Target, a major facilitator superfamily (MFS) profile domain-containing protein from sordariomyceta, or possibly one domain of it: MASFKPWRHIPPLLIATGQAIGGIMPFWDPAAAIRAFGLPEQIATAHPAQLSFMIYGSRATIIGVAMWISYLRGRLRTVDLLMALNFYGSATDAYTCWLEGEIGKAWFRGLLAIFLGGWGLLGVTAGA

Starting design, a 78-residue minibinder: DKKEKLIKAIDFMLEILEIMLKQMKKSIEKLKKMLKNPKYSPSDKITLAFQIFEQEILLIMFPMFIMVLREKKEELKQ

The predicted pose of the binder on its target:
Amino acid sequence: MASFKPWRHIPPLLIATGQAIGGIMPFWDPAAAIRAFGLPEQIATAHPAQLSFMIYGSRATIIGVAMWISYLRGRLRTVDLLMALNFYGSATDAYTCWLEGEIGKAWFRGLLAIFLGGWGLLGVTAGA
Amino acid sequence: DKKEKLIKAIDFMLEILEIMLKQMKKSIEKLKKMLKNPKYSPSDKITLAFQIFEQEILLIMFPMFIMVLREKKEELKQ
């Protein structure tokens, strides 16, 4: 089918995989996960922040798994919806990095939010 | 006209993506070199591995964003 473009399925699956695995990282090494996110050592070593980051991580994994399950069930519009909702996640990431002075990561994640949100809203996965 | 404004906006977004892609390639290479440096602690290396994982995913994804934008630009020129 000339209108069937399966390569458009790859970016949402990459995001789904990144979230599913990335959400486990705070349980593996919470300080390293917080540092990799771009937050300062004071936050990365704080036990209350580590607990909060584990809770966040569980939700990230849930979303990634939900995107994969939706894809495997052929629900491509649902995949685009979840991709669009990742605007909120990436924009929040940008905001928290900006608050902590990580301006480069803040810009990168803010622009990523726009591209993820646009992808989902335009229905790129479903072929709209 | 409206088509010209949309084409200019797409060109701007493509320029941003190319800059982000170049910066990410440089960042990945730097992180990989740091991973091989014995000066860094095991915990630092776990942090580096997490960062490399995230950026490798984006490195594959960004060219596909570029492809979608280029397709849209060509549609507008018709």
């Amino acid at each position: 089918m000339a209108s069937f473009k399966p390569w458009r399925h790859i970016p949402p699956l990459l995001i789904a995989t990144g979230q599913a695995i990335g959400g486990i990282m705070p349980f593996w090494d919470p300080a390293a996960a917080i540092r990799a996110f771009g937050l300062p050592e004071q936050i990365a070593t704080a036990h209350p922040a580590q607990l909060s980051f584990m809770i966040y991580g569980s939700r990230a994994t849930i979303i990634g798994v939900a995107m994969w399950i939706s894809y495997l069930r052929g629900r491509l519009r649902t995949v685009d919806l979840l991709m669009a909702l990742n605007f909120y996640g990436s924009a929040t990431d940008a905001y928290t990095c900006w608050l902590e002075g990580e301006i480069g990561k803040a810009w990168f994640r803010g622009l990523l939010a726009i591209f993820l949100g646009g992808w989902g809203l335009l229905g790129v996965t479903a072929g709209a | 006209d409206k088509k010209e404004k949309l084409i200019k906006a797409i060109d701007f977004m493509l320029e941003i993506l190319e800059i982000m892609l170049k910066q990410m390639k440089k960042s990945i290479e730097k992180l990989k070199k740091m991973l091989k440096n014995p000066k860094y602690s095991p915990s630092d290396k776990i942090t580096l591995a997490f960062q490399i994982f995230e950026q490798e995913i984006l490195l594959i994804m960004f060219p596909m964003f570029i492809m979608v934008l280029r397709e849209k630009k060509e549609e507008l020129k018709q």

The site is a largely helical, hydrophobic surface. One part runs from target W7 to A36, and the other includes F108, L111, L112, F115 and W119. The charged target residues K5, R8, D29, R35 and R109 lie around it. Binder helix 2 supplies most of the interface, while helix 1 rests against the aromatic patch around target F108 and F115. All structures and changes in binding described here are computed, not measured. Substitutions always refer to the binder, and each candidate is made from, and compared with, the best design so far.

The first candidate combines I10L and M67I. Binder I10, in helix 1, has no steady target contact, and M67, in helix 2, packs on target W7. Predicted affinity falls below that of the starting design. I67 still meets W7 and L10 stays off the target, but binder M13 and L17 lose target F115. This looser helix 1 packing may outweigh new hydrogen bonds to target D29 and A32, though neither substitution can be singled out.

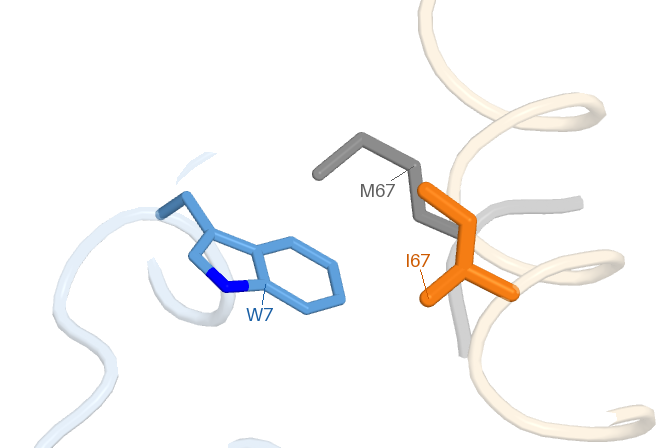
M67I beside target W7, with the old side chain in gray, the new one in orange and target residues in blue. Each close-up shows one of several predicted models, with close polar atoms joined by dashes; some don't hold up in repeat predictions, and the text doesn't count them.

M61L alters a helix 2 methionine that lies against target P11, I15 and L116. Affinity is predicted to decrease. L61 keeps P11 and I15 and picks up target L14, but loses L116, and helix 1 trades contact with target F115 for W107. The shorter, branched leucine seems less able to span both parts of the site.

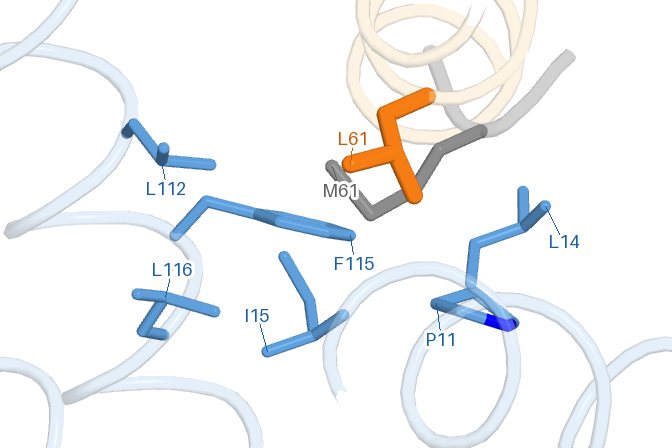
M61L among target P11, L14, I15, L112, F115 and L116.

E54K and V68T are made together in helix 2. E54 forms a salt bridge with target R109, and V68 packs on target W7, W119 and V124. The computed outcome is a large loss. No reliable binding arrangement emerges. Lysine would set a positive charge near an arginine, and threonine would bring a hydroxyl into a hydrophobic cluster, so either could be responsible.

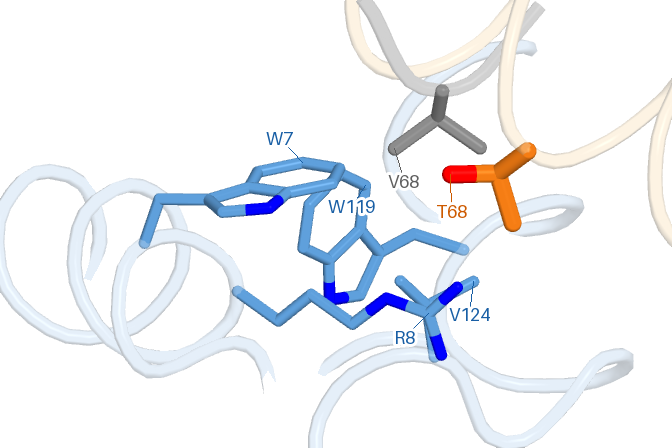
V68T with target W7, R8, W119 and V124.

The next candidate carries Q55N and M64F, both in helix 2. Q55 makes no lasting target contact, whereas M64 sits on target W7, I10 and P11. The binder is now predicted to bind more readily. F64 keeps the same partners, binder M61 adds target L14, and binder F65 adds target M83 and L116. A rigid ring plausibly fits well against tryptophan and proline, but N55, although off the target, may also contribute. Both substitutions are carried forward.

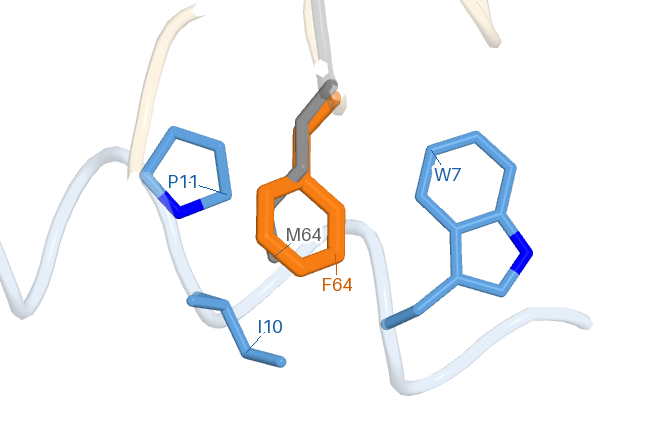
M64F against target W7, I10 and P11.

T47L is paired with M61L. T47, early in helix 2, packs on target A32, R35 and A36, and M61 now touches target P11, L14, I15 and L116. The predicted effect on binding is strongly unfavorable. The model cannot place this binder with confidence. M61L was already unfavorable alone in the starting design, and leucine at 47 may add crowding where the helix closely approaches the target's alanines.

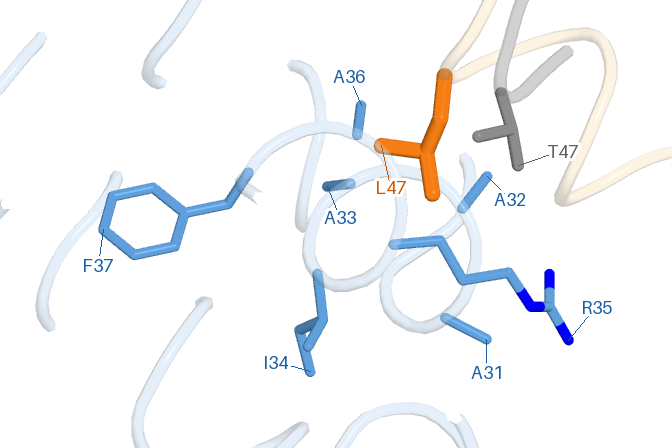
T47L laid onto the earlier design's pose, beside target residues A31 to F37.

S43M replaces a serine near the start of helix 2, which hydrogen bonds to target R35 in the starting design and here only grazes D29, A32 and R35. The binder is expected to bind far less avidly. Its position on the target becomes uncertain. A long nonpolar side chain probably suits this charged edge poorly, in both size and chemistry.

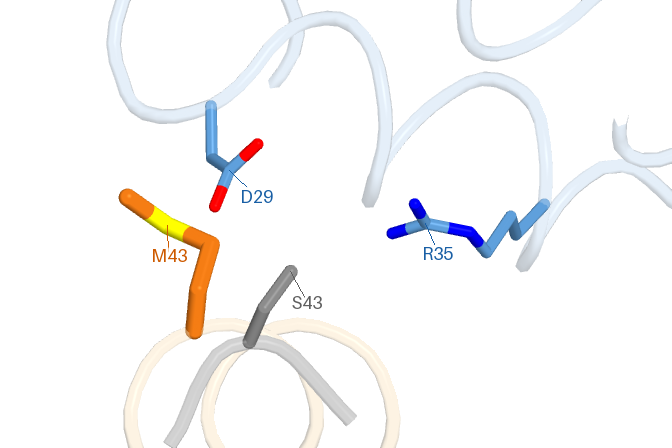
S43M laid onto the earlier design's pose, near target D29 and R35.

L17K and E71D change both helices. L17, in helix 1, packs on target F115, while E71, late in helix 2, rests on target K5 and W7 and forms salt bridges with K5 and R8. Computed affinity sinks far below that of the best design so far. D71 retains the salt bridges, but K17 scarcely reaches F115, and the binder shifts, giving up contacts with target D29, A32 and R35. A charge on the aromatic patch is the likelier cause, although the shorter acid is not tested alone.

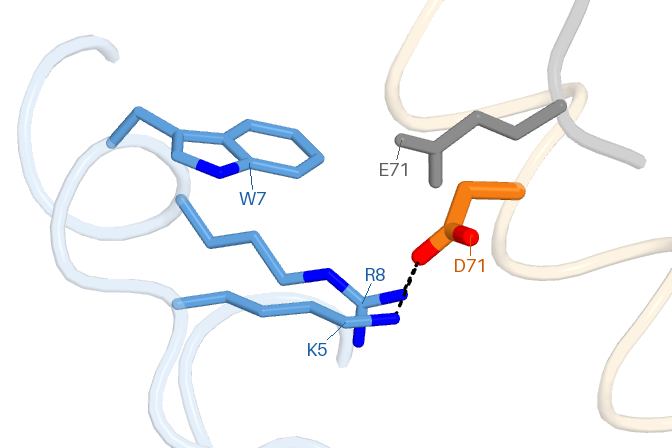
E71D with target K5, W7 and R8.

F62Y adds a hydroxyl to a helix 2 ring that packs on target F108 and L112. Predicted affinity drops sharply. Y62 hydrogen bonds to the backbone of target L111 and lies on L111 and F115, while the binder moves and its M13 and I16 lose their hold on F115. Satisfying the hydroxyl appears to come at the expense of hydrophobic packing.

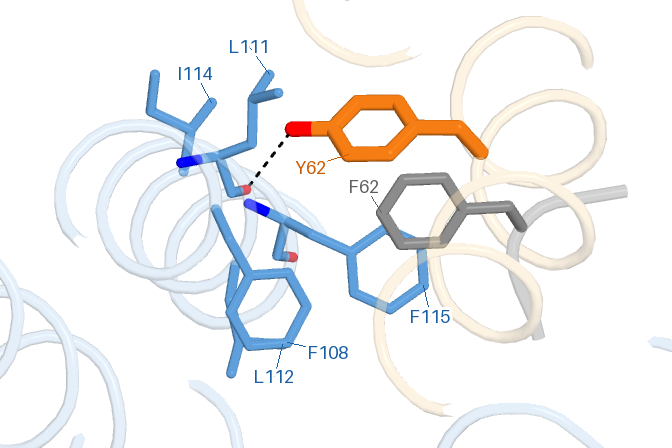
F62Y among target F108, L111, L112, I114 and F115.

E71F puts an aromatic ring in place of the glutamate that pairs with target K5 and R8 and touches W7. The modelled result is a heavy loss. No dependable pose is found. Phenylalanine cannot form salt bridges, and any packing it might offer W7 apparently does not replace them.

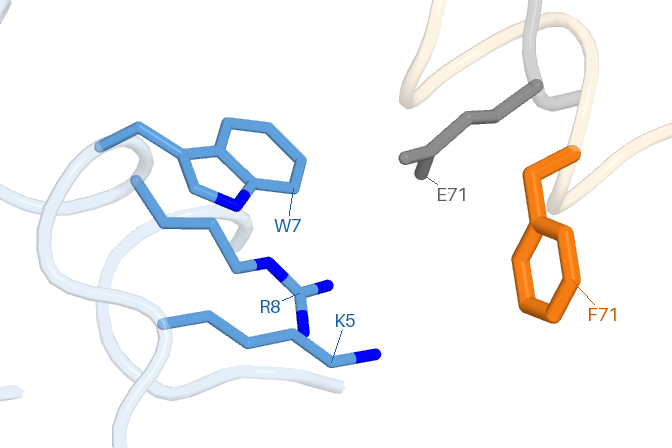
E71F beside target K5, W7 and R8.

E54V removes a glutamate that, in the best design so far, only brushes target M25, A36 and R109. The binder is predicted to bind much less readily. The complex is no longer modelled with confidence, which such light contacts do not explain. Both valine and the earlier lysine remove a negative charge near R109, so that charge may matter even without a steady salt bridge.

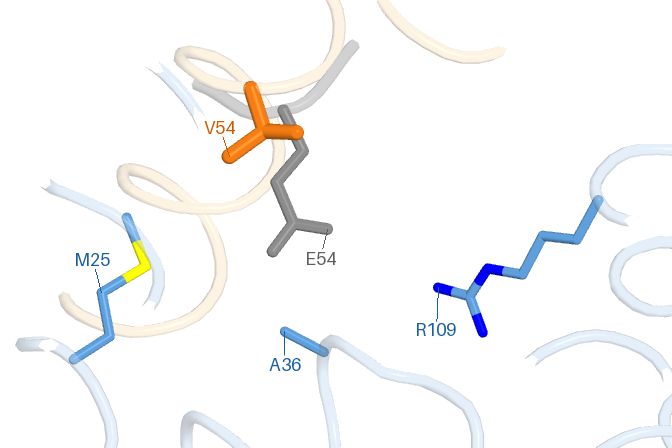
E54V laid onto the earlier design's pose, with target M25, A36 and R109.

M13K and I60L come together. M13, in helix 1, packs on target F115, and I60, in helix 2, on target L14. The computed effect is highly unfavorable. L60 keeps its partner, but K13 makes only marginal contact with F115, and binder F65 loses target M83 and L116. As with L17K, lysine probably serves the aromatic patch poorly, though the accompanying substitution cannot be cleared.

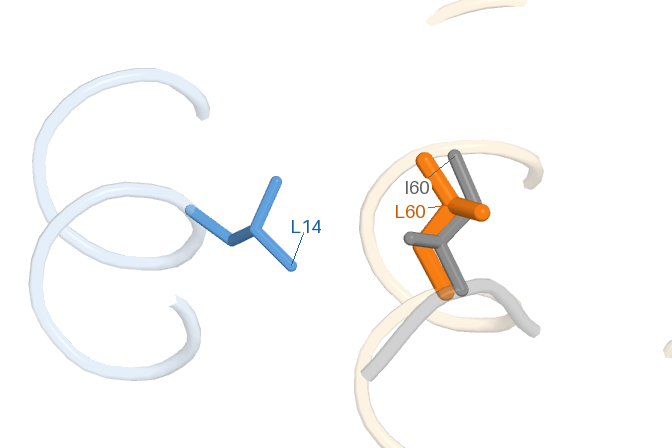
I60L against target L14.

F50M changes a helix 2 residue that covers target M25, W28, A32, A33 and A36. The binder is expected to bind about as before. M50 keeps all of these except W28, suggesting that a flexible hydrophobic chain can do most of the ring's work here. With no clear gain, F50 is retained.

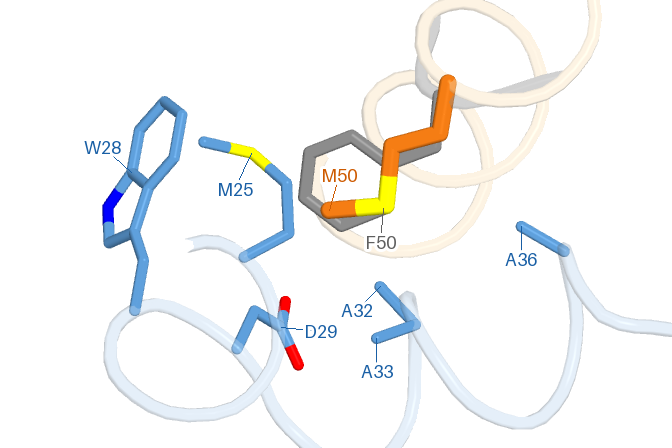
F50M with target M25, W28, D29, A32, A33 and A36.

F64S replaces the ring lying on target W7, I10 and P11 with a small polar side chain. Modelled affinity falls well below that of the best design so far. The prediction gives no trustworthy placement. Methionine and phenylalanine both cover this surface, whereas serine would likely leave it bare, pointing to a need for hydrophobic bulk.

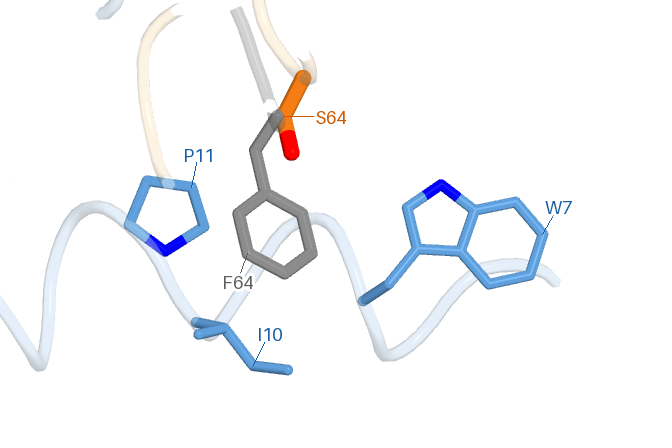
F64S beside target W7, I10 and P11.

Q23I alters a helix 1 glutamine at the fringe of the interface, in faint contact with target F108. Affinity is expected to decrease greatly. The binder has no well-defined position on the target, and the original contact is too slight to account for this.

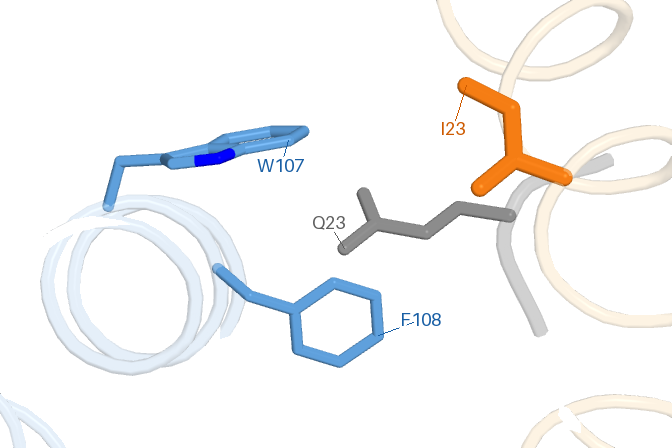
Q23I laid onto the earlier design's pose, near target W107 and F108.

Q23V places a smaller branched residue at the same position beside target F108. The predicted outcome is a large loss. V23 does pack on F108, so an added contact is no guarantee of improvement. Isoleucine and valine are both nonpolar and branched next to the backbone, and this edge position may prefer glutamine's polarity or its greater ease in a helix.

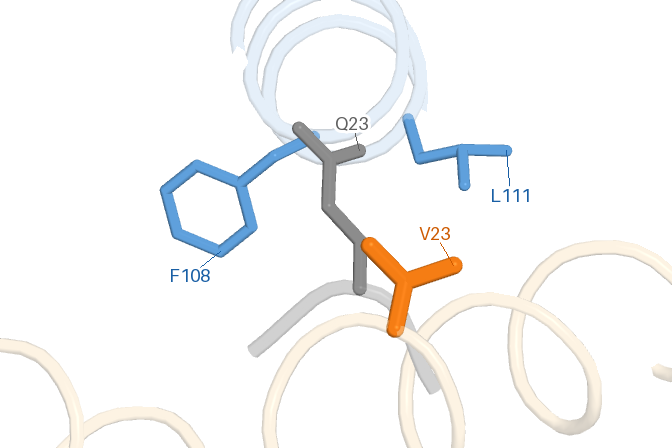
Q23V with the old binder laid onto the new pose, near target F108 and L111.

E71M exchanges the glutamate facing target K5, W7 and R8 for an uncharged chain of similar length. The binder is expected to bind far less readily. Its docking becomes unreliable. Because methionine fares much as phenylalanine does, the missing charge is a better explanation than bulk.

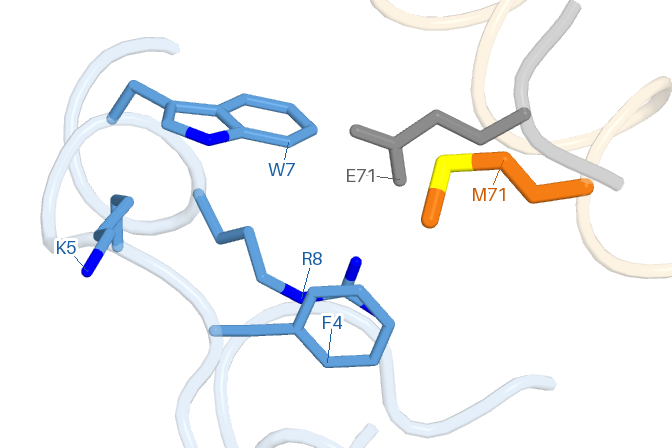
E71M with target F4, K5, W7 and R8.

S43T adds a methyl group to the serine that skims target D29, A32 and R35. The predicted effect is markedly unfavorable. No convincing pose results, even though the hydroxyl is preserved. Taken with S43M, this suggests little tolerance for anything larger than serine, although the light contacts do not show why.

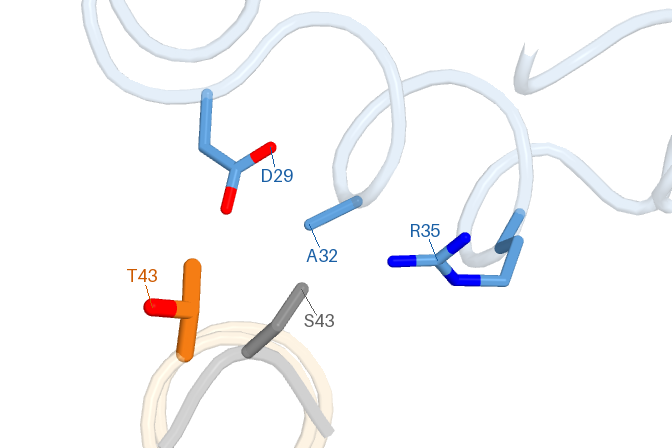
S43T near target D29, A32 and R35.

M24I changes a helix 1 methionine that packs on target F108. The binder is predicted to bind more avidly. I24 still rests on F108, while binder F62 loses that residue and F65 loses target M83 and L116, so the contacts do not explain the gain. A less flexible side chain may cost less to fix in place. The substitution is kept.

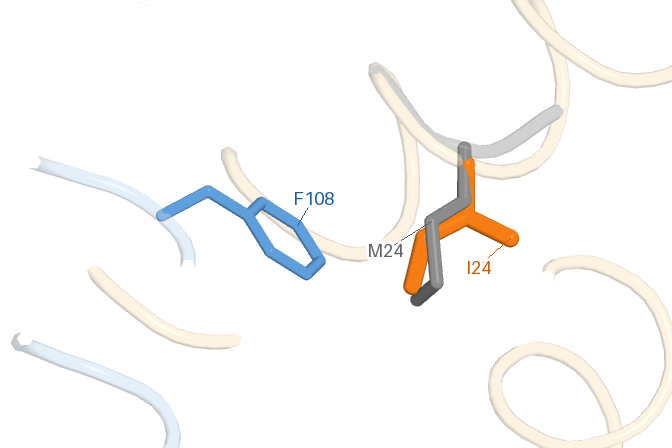
M24I against target F108.

The best design overall carries M24I, Q55N and M64F. It is predicted to bind far better than the starting design, and its interface is modelled with confidence.

Final design: DKKEKLIKAIDFMLEILEIMLKQIKKSIEKLKKMLKNPKYSPSDKITLAFQIFENEILLIMFPFFIMVLREKKEELKQ

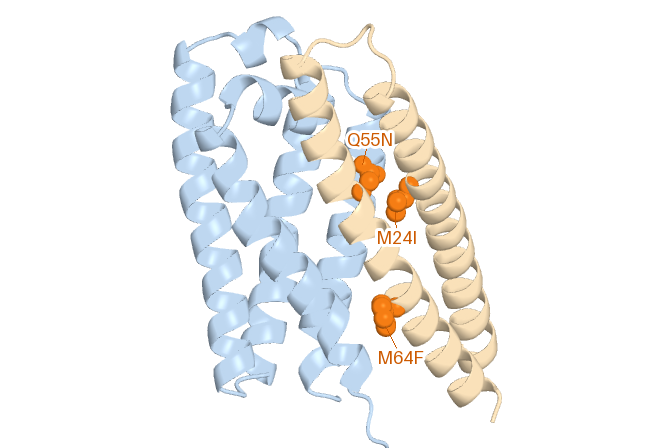
The whole final complex, with the target in pale blue, the binder in pale orange and the side chains that differ from the start as orange spheres.

For this target, the predictions favor a continuous hydrophobic face on binder helix 2. Position 64 needs a large nonpolar side chain over target W7, I10 and P11, with phenylalanine in the best design, where it arrives together with N55. Position 61 favors methionine over leucine for reaching from target P11 to L116. Position 62 favors phenylalanine over tyrosine near target L112, while position 50 accepts phenylalanine or methionine against target M25 and the nearby alanines. On helix 1, the predictions favor isoleucine at 24 against target F108 and hydrophobic residues at 13 and 17 against F115, although lysine at those two positions is tested only alongside other substitutions.

At the margins, the predictions favor an acid at binder position 71 for target K5 and R8, glutamate at 54 near target R109, serine at 43 beside target R35, and glutamine at 23. They argue against making these edge positions hydrophobic, enlarging the side chain at 43 and probably at 47, or bringing charges and hydroxyls into the nonpolar center of the interface.